# Designing a minibinder for a Sporosarcina anti-sigma factor antagonist

How do you hold a surface that is oily in one place and charged in the next? This site on an anti-sigma factor antagonist from Sporosarcina combines hydrophobic side chains, which favor burial, with arginines, which favor water or an acidic partner. A binder has to accommodate both.

The target sequence: MADIEILDNGILVATLRGELDNHKANRIRTQISASIFTGQVRAVIWNLEGLGFMDSAGIGLILGRMRDLAPTGGETLILNPSTTMEKIFNFSGLGPNIRHCTVDMAIGEIGGVLHEQ

The starting design, a helical minibinder of 73 residues: SFVERLWRPLVDQIRRFARESKDPDDKEFLRYAAKIFRGVAKSDDLTDEDKLKRGEPIAKSLEEYRAEQAAAS

Folding the sequences together gives this model.
């Protein structure tokens, strides 16, 4: 189960809840990739609050969208992973992308970075 | 493929650490990590380049884990 919200400033917030099977992951992938490709989305926030488990489909979803954002230098933040998921992210080199904060605080952080142009 | 030949030793090493660990929380984490990373290596959503890019930090983390285990013994 996932909720997608695209903000006026080009930030997409994806809230992941419950199990994320391959069918749901594929639908989310297509939607987010299209929004990045068209220039509508320039940064992605993954809200993992309350999610206890993520399989490889979920990890692949996040990694693939980071690739989609790379041409524009777009930022990815991963919010509030469980202890187990945080270890996975750290083990794979994604520690710098992790935040323990509210969605609103993450939006503010990305907004501050974007002004550097 | 080259990607599978890179990733298989990494996953096998994680499984070895899981078997050898005496910390139940470490064993659980390492078993979960092995399952996840095996699935990432087989993902259709990721290109070979994406997978190779992820392999490097995982290998570094394994080196660090091994060094930490050696220092603790």
């Amino acid at each position: 189960m996932a909720d997608i919200e695209i903000l006026d400033n080009g930030i997409l917030v994806a809230t992941l809840r419950g199990e994320l099977d391959n069918h749901k992951a594929n639908r989310i992938r297509t939607q987010i990739s299209a929004s990045i490709f068209t220039g509508q989305v320039r940064a992605v926030i993954w809200n993992l609050e309350g999610l206890g488990f993520m399989d490889s489909a979920g990890i692949g979803l996040i990694l693939g969208r980071m690739r989609d954002l790379a041409p524009t230098g777009g930022e990815t933040l991963i919010l509030n992973p469980s202890t187990t998921m945080e270890k996975i992210f750290n083990f794979s080199g994604l520690g710098p992308n992790i935040r323990h904060c509210t969605v609103d605080m993450a939006i503010g952080e990305i907004g501050g970075v974007l002004h550097e142009q | 493929s080259f990607v599978e030949r890179l990733w298989r030793p990494l996953v096998d090493q994680i499984r070895r650490f899981a078997r050898e660990s005496k910390d139940p929380d470490d064993k659980e984490f390492l078993r979960y990590a092995a399952k996840i990373f095996r699935g990432v290596a087989k993902s259709d959503d990721l290109t070979d380049e994406d997978k190779l890019k992820r392999g490097e930090p995982i290998a570094k983390s394994l080196e660090e884990y091994r060094a930490e285990q050696a220092a603790a013994s």

All structures and binding outcomes here are computed, with no measurements behind them. Each step makes one or more edits to the working design, the best binder so far, and is compared with it.

1. How would I36V+V40T+D45N change the interaction with the target? It is predicted to weaken it greatly. Binder residues I36 and V40, in helix 2, both rest against target I59, while the binder's loop residue D45 forms a salt bridge with target R65. The variant has no reliable docked position. Reduced hydrophobic cover and the lost charge are both plausible causes.

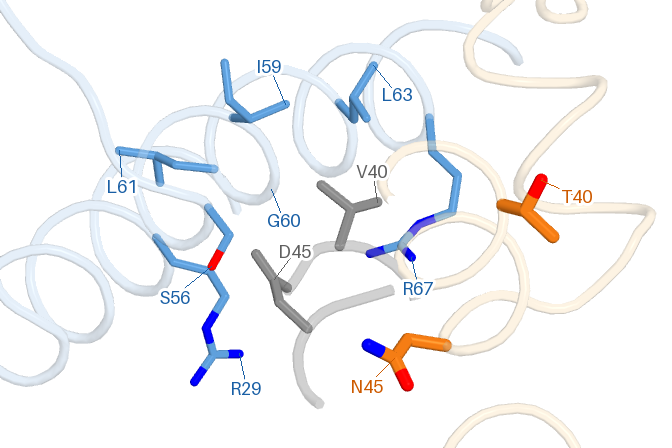
D45N and V40T, overlaid on the earlier pose near target R29, I59 and R67, with old side chains gray, new ones orange and target residues blue. These views use one predicted model apiece and draw its polar contacts as dashes; some don't hold up in repeat predictions, and the text doesn't count them.

2. Could Y32H+G39Q+S61V boost binding? No, predicted binding falls sharply, and the model cannot place the binder with confidence. Before the edits, binder Y32 lies against target F53, T84 and I88 and hydrogen-bonds to the backbone of target M54. Binder S61, in helix 3, hydrogen-bonds to the backbone of target F91, which a valine side chain cannot do. Binder G39 only grazes target S56. No single edit can be blamed.

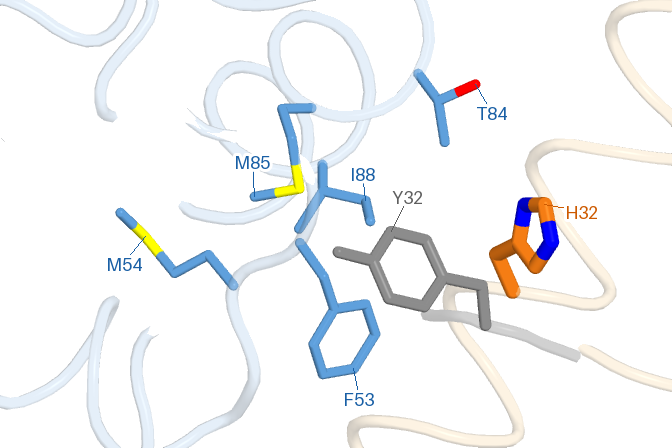
Y32H beside target F53, M54, T84 and I88.

3. Imagine a binder that differs from the working design only by F29N. How would its affinity compare? It is predicted to be lower. The phenylalanine in helix 2 covers target K87, I88 and F91, whereas asparagine reaches only K87. A small polar side chain apparently cannot replace the ring against those hydrophobic neighbors.

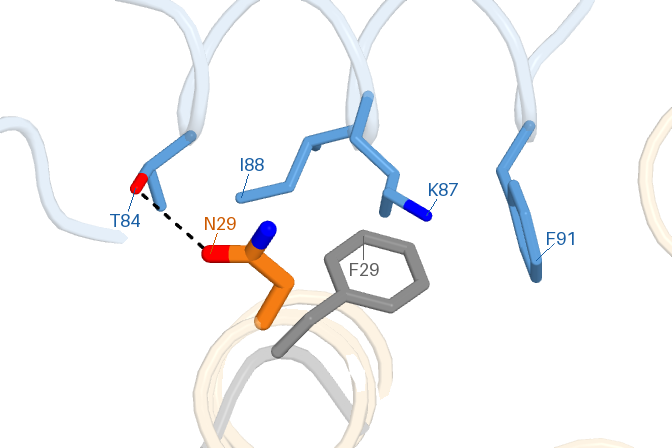
F29N beside target K87, I88 and F91.

4. What would D45E do to the interaction? Predicted binding stays about the same. Glutamate keeps the salt bridge to target R65, adds one to target R29 and touches target G60, but loses aspartate's backbone hydrogen bond to target R67. The gains and the loss may cancel, and the working design keeps D45.

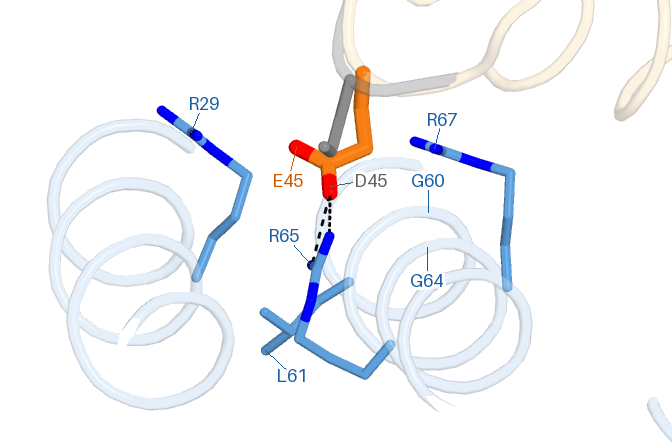
D45E among target R29, G60, R65 and R67.

5. Could I14V+D45S+L62N strengthen binding? No, it is expected to weaken it severely, and no dependable pose emerges. Serine removes the charge that binder D45 offers target R65. Asparagine puts a polar group where binder L62 meets target F91, a ring that I14 in the binder's first helix just brushes. Either the lost charge or poorer packing could be responsible.

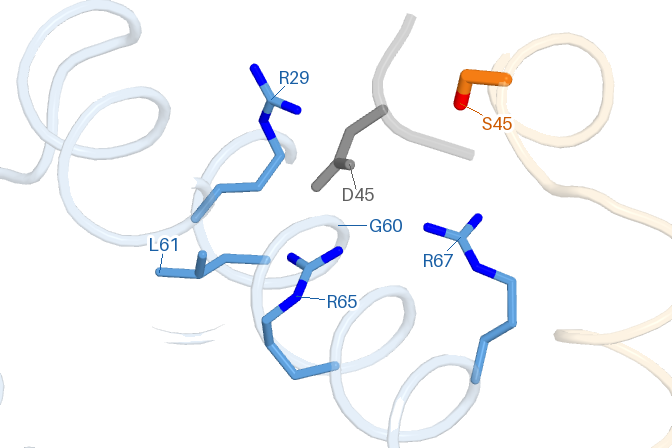
D45S, overlaid on the earlier pose near target R29, R65 and R67.

6. Suppose the only edit is G55A. How would affinity compare? Predicted affinity is higher. Neither residue at this position in helix 3 makes lasting contact with the target, although binder I36 now reaches target I88. Alanine favors a helix more than glycine does, so it may help indirectly by steadying the binder. G55A joins the working design.

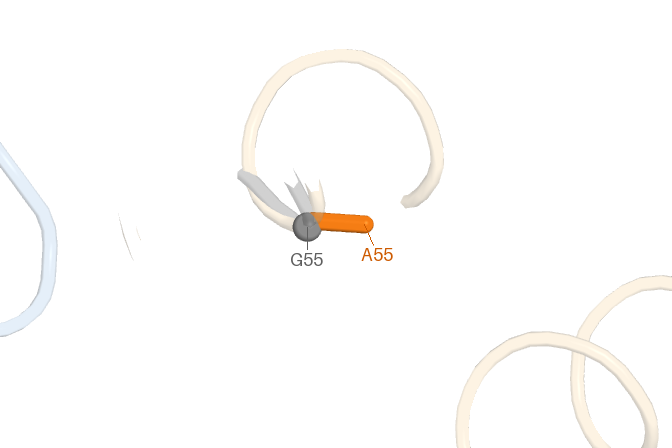
G55A, with no target residue close enough to be drawn.

7. How would D26L+V40L change the interaction? The prediction is a stronger one. Binder position 26 stays clear of the target, while leucine at 40 extends valine's contact with target I59 to S56 as well. Binder I14 and Y65 settle against target F91, though other contacts slip, including binder F37 with target I88. The longer side chain at 40 is a plausible contributor, but it is not tested alone. Both edits carry forward.

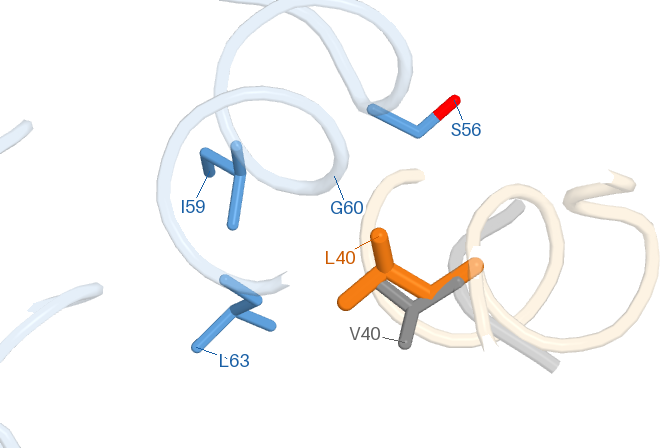
V40L beside target S56, I59 and L63.

8. Could Y32K+R54L+Y65H improve binding? No, modelled binding is much weaker. Lysine at 32 keeps only the contact with target F53. Leucine at 54 still meets target L63 but cannot make arginine's hydrogen bond to the backbone of target S92, and histidine at 65 loses touch with target F91. Binder D45 also loses a salt bridge with target R67, so the damage has several possible sources.

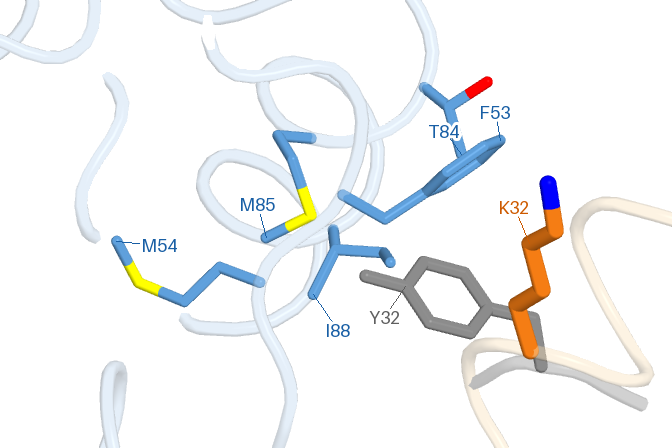
Y32K beside target F53, M54, T84 and I88.

9. Picture the working design with F29Y+T47D. How would its affinity compare? It is predicted to be far lower. Tyrosine keeps the contacts with target K87 and I88 but loses F91, perhaps because its hydroxyl fits poorly in hydrophobic surroundings. The binder's loop position 47 only skims target R67 with either side chain, and nearby binder D45 loses its salt bridge to that arginine. Either edit could be at fault.

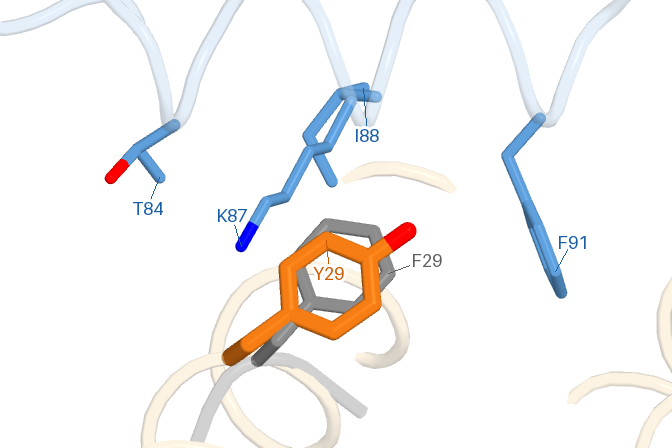
F29Y beside target K87, I88 and F91.

10. How would K35R affect the interaction? The prediction shows essentially no change. Neither lysine nor arginine at this position in helix 2 holds a steady contact with the target, and the positive charge is preserved. The working design keeps K35.

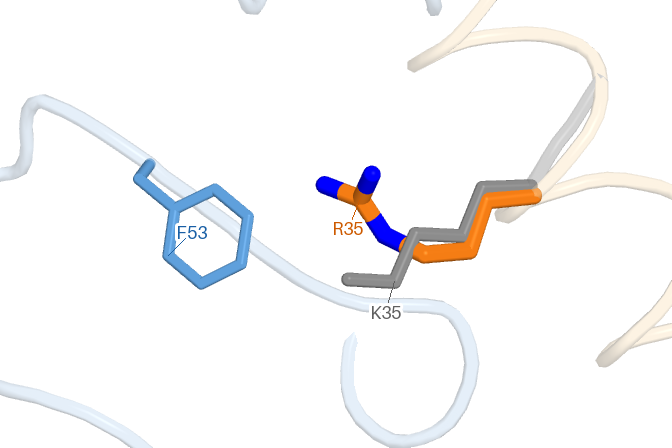
K35R near target F53.

11. Could Y32L+A41G+S73N boost binding? Yes, binding is predicted to improve. Leucine at 32 retains target F53 but gives up tyrosine's other contacts, including the hydrogen bond to target M54. Meanwhile, binder I36 trades target D55 for F53, binder F37 regains target I88, and binder L40 reaches target L63. Positions 41 and 73 have no lasting target contact. Helix 2 may be seated more snugly, though no edit can take sole credit. All three enter the working design.

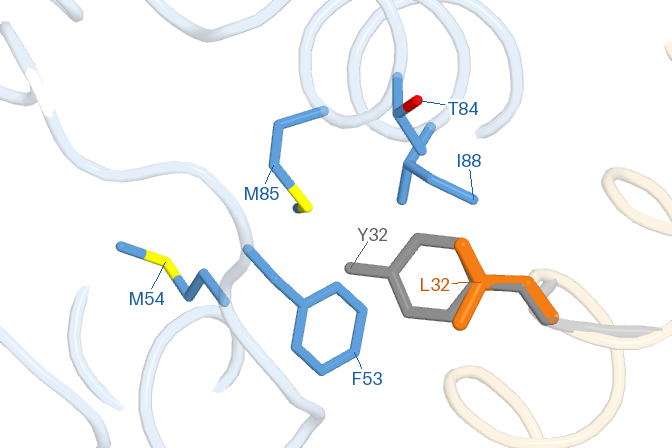
Y32L beside target F53, M54, T84 and I88.

12. Imagine changing only D50E. How would affinity compare? Computed affinity is lower. At this position in helix 3, glutamate forms a salt bridge with target R67 just as aspartate does. However, binder D45 loses both its salt bridge and its backbone hydrogen bond to that arginine. The longer side chain seems to disturb an arrangement in which both aspartates share R67.

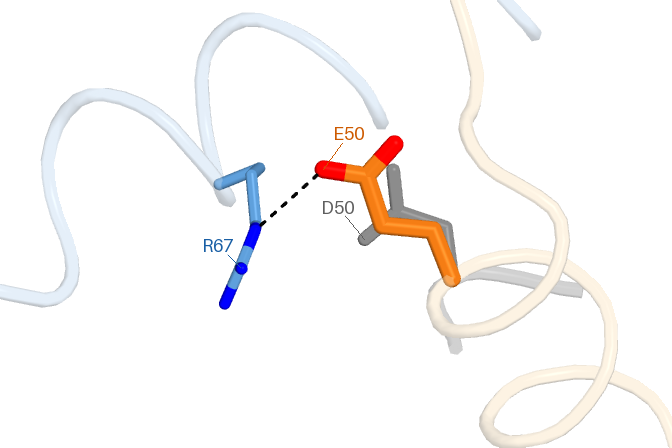
D50E beside target R67.

13. How would I14M+L40V+P57A change the interaction? Predicted binding is roughly unchanged. Methionine at 14 still meets target F91, but valine at 40 loses target L63 and alanine at 57 loses target G93. New contacts may compensate: binder L32 reaches target I88, and binder A33 and L62 meet target F91. Leucine at 40 thus looks replaceable in this combination. The working design stays as it is.

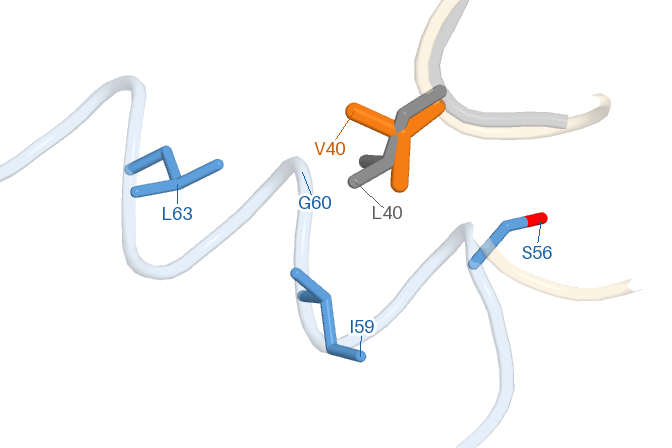
L40V beside target S56, I59 and L63.

14. Could F37L+I58K tighten binding? No, predicted binding drops steeply, with no trustworthy placement on the target. In the working design, binder F37 and I58 converge on target F91 and S92 from helices 2 and 3, and F37 also touches target I88. Shrinking one and charging the other probably disrupts this hydrophobic cluster.

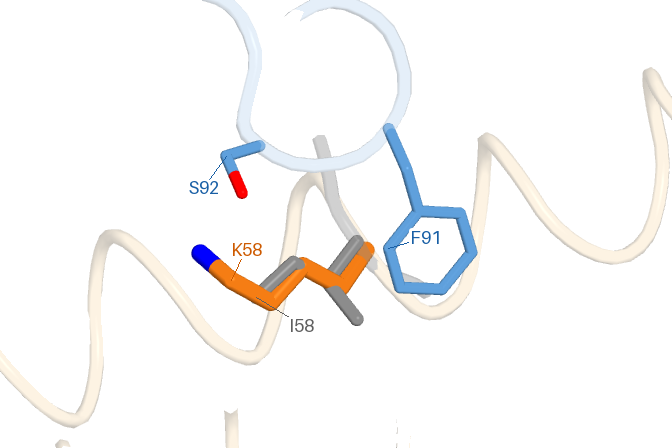
I58K beside target F91 and S92.

15. Consider a version with A33F+D50W. How would its affinity compare? It is expected to be much lower. Alanine at 33 hardly reaches target I88, whereas phenylalanine contacts I88 and F91. Tryptophan at 50 spreads over target L63, M66 and R67 but forfeits the salt bridge. Binder I36 and F37 lose target I88, and binder I14 loses target F91. The added bulk may displace established contacts, and the missing charge may cost as well.

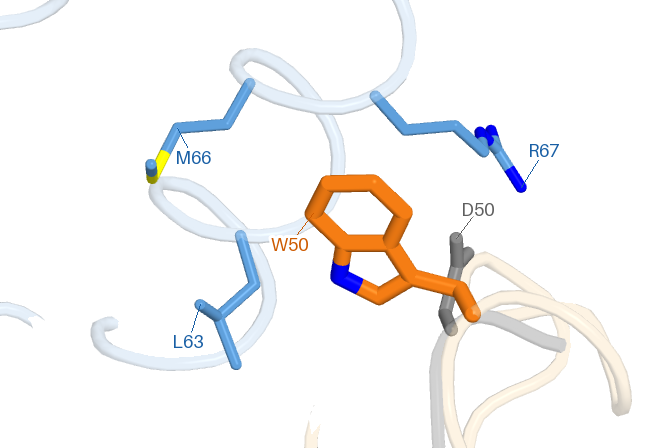
D50W beside target L63, M66 and R67.

16. What would I58R+L62V do to the interaction? It is predicted to weaken it drastically, leaving the binder's position uncertain. Arginine brings a charge to where binder I58 nestles against target F91 and S92, while binder L62 has only a glancing contact with that ring. Together with step 14, this suggests that position 58 tolerates positive charge poorly, although neither step isolates it.

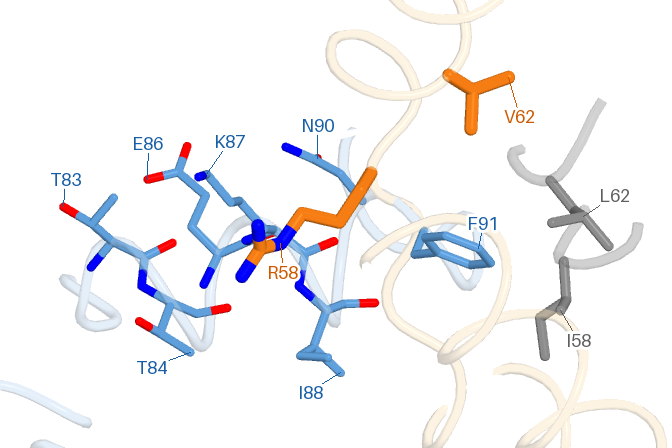
I58R+L62V, overlaid on the earlier pose near target K87, I88, N90 and F91.

The best design overall comes from step 11 and carries D26L+Y32L+V40L+A41G+G55A+S73N. Its predicted binding is far better than that of the starting design, and its interface is modelled with confidence.

Its sequence: SFVERLWRPLVDQIRRFARESKDPDLKEFLRLAAKIFRGLGKSDDLTDEDKLKRAEPIAKSLEEYRAEQAAAN

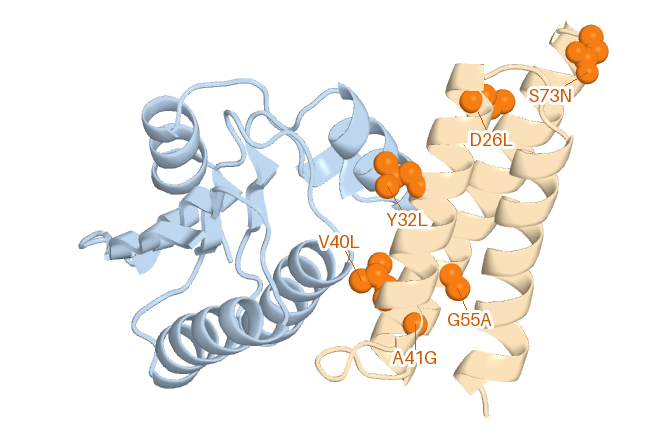
The whole final complex, with the target pale blue, the binder pale orange and side chains that differ from the start shown as orange spheres.

So what does this target want from a binder? The predictions favor hydrophobic cover for target I88 and F91, supplied mainly by binder F29, F37 and I58, with I14 and Y65 helping at F91. Binder L32, I36 and L40 continue that surface across target F53, I59 and L63. Nonpolar side chains suit these positions, with some apparent freedom of size at 32 and 40. Binder R54 and S61 add hydrogen bonds to the target backbone at S92 and F91.

Facing target R29, R65 and R67, the predictions favor acids at binder positions 45 and 50. Position 45 accepts aspartate or glutamate in the design tested, while 50 prefers the shorter aspartate. Away from the interface, alanine is favored over glycine at binder position 55.

The predictions argue against a small polar residue at binder position 29. Less certainly, because these edits come in groups, they also argue against positive charge at 32 or 58, removing either acid, and crowding the interface with large rings at 33 and 50.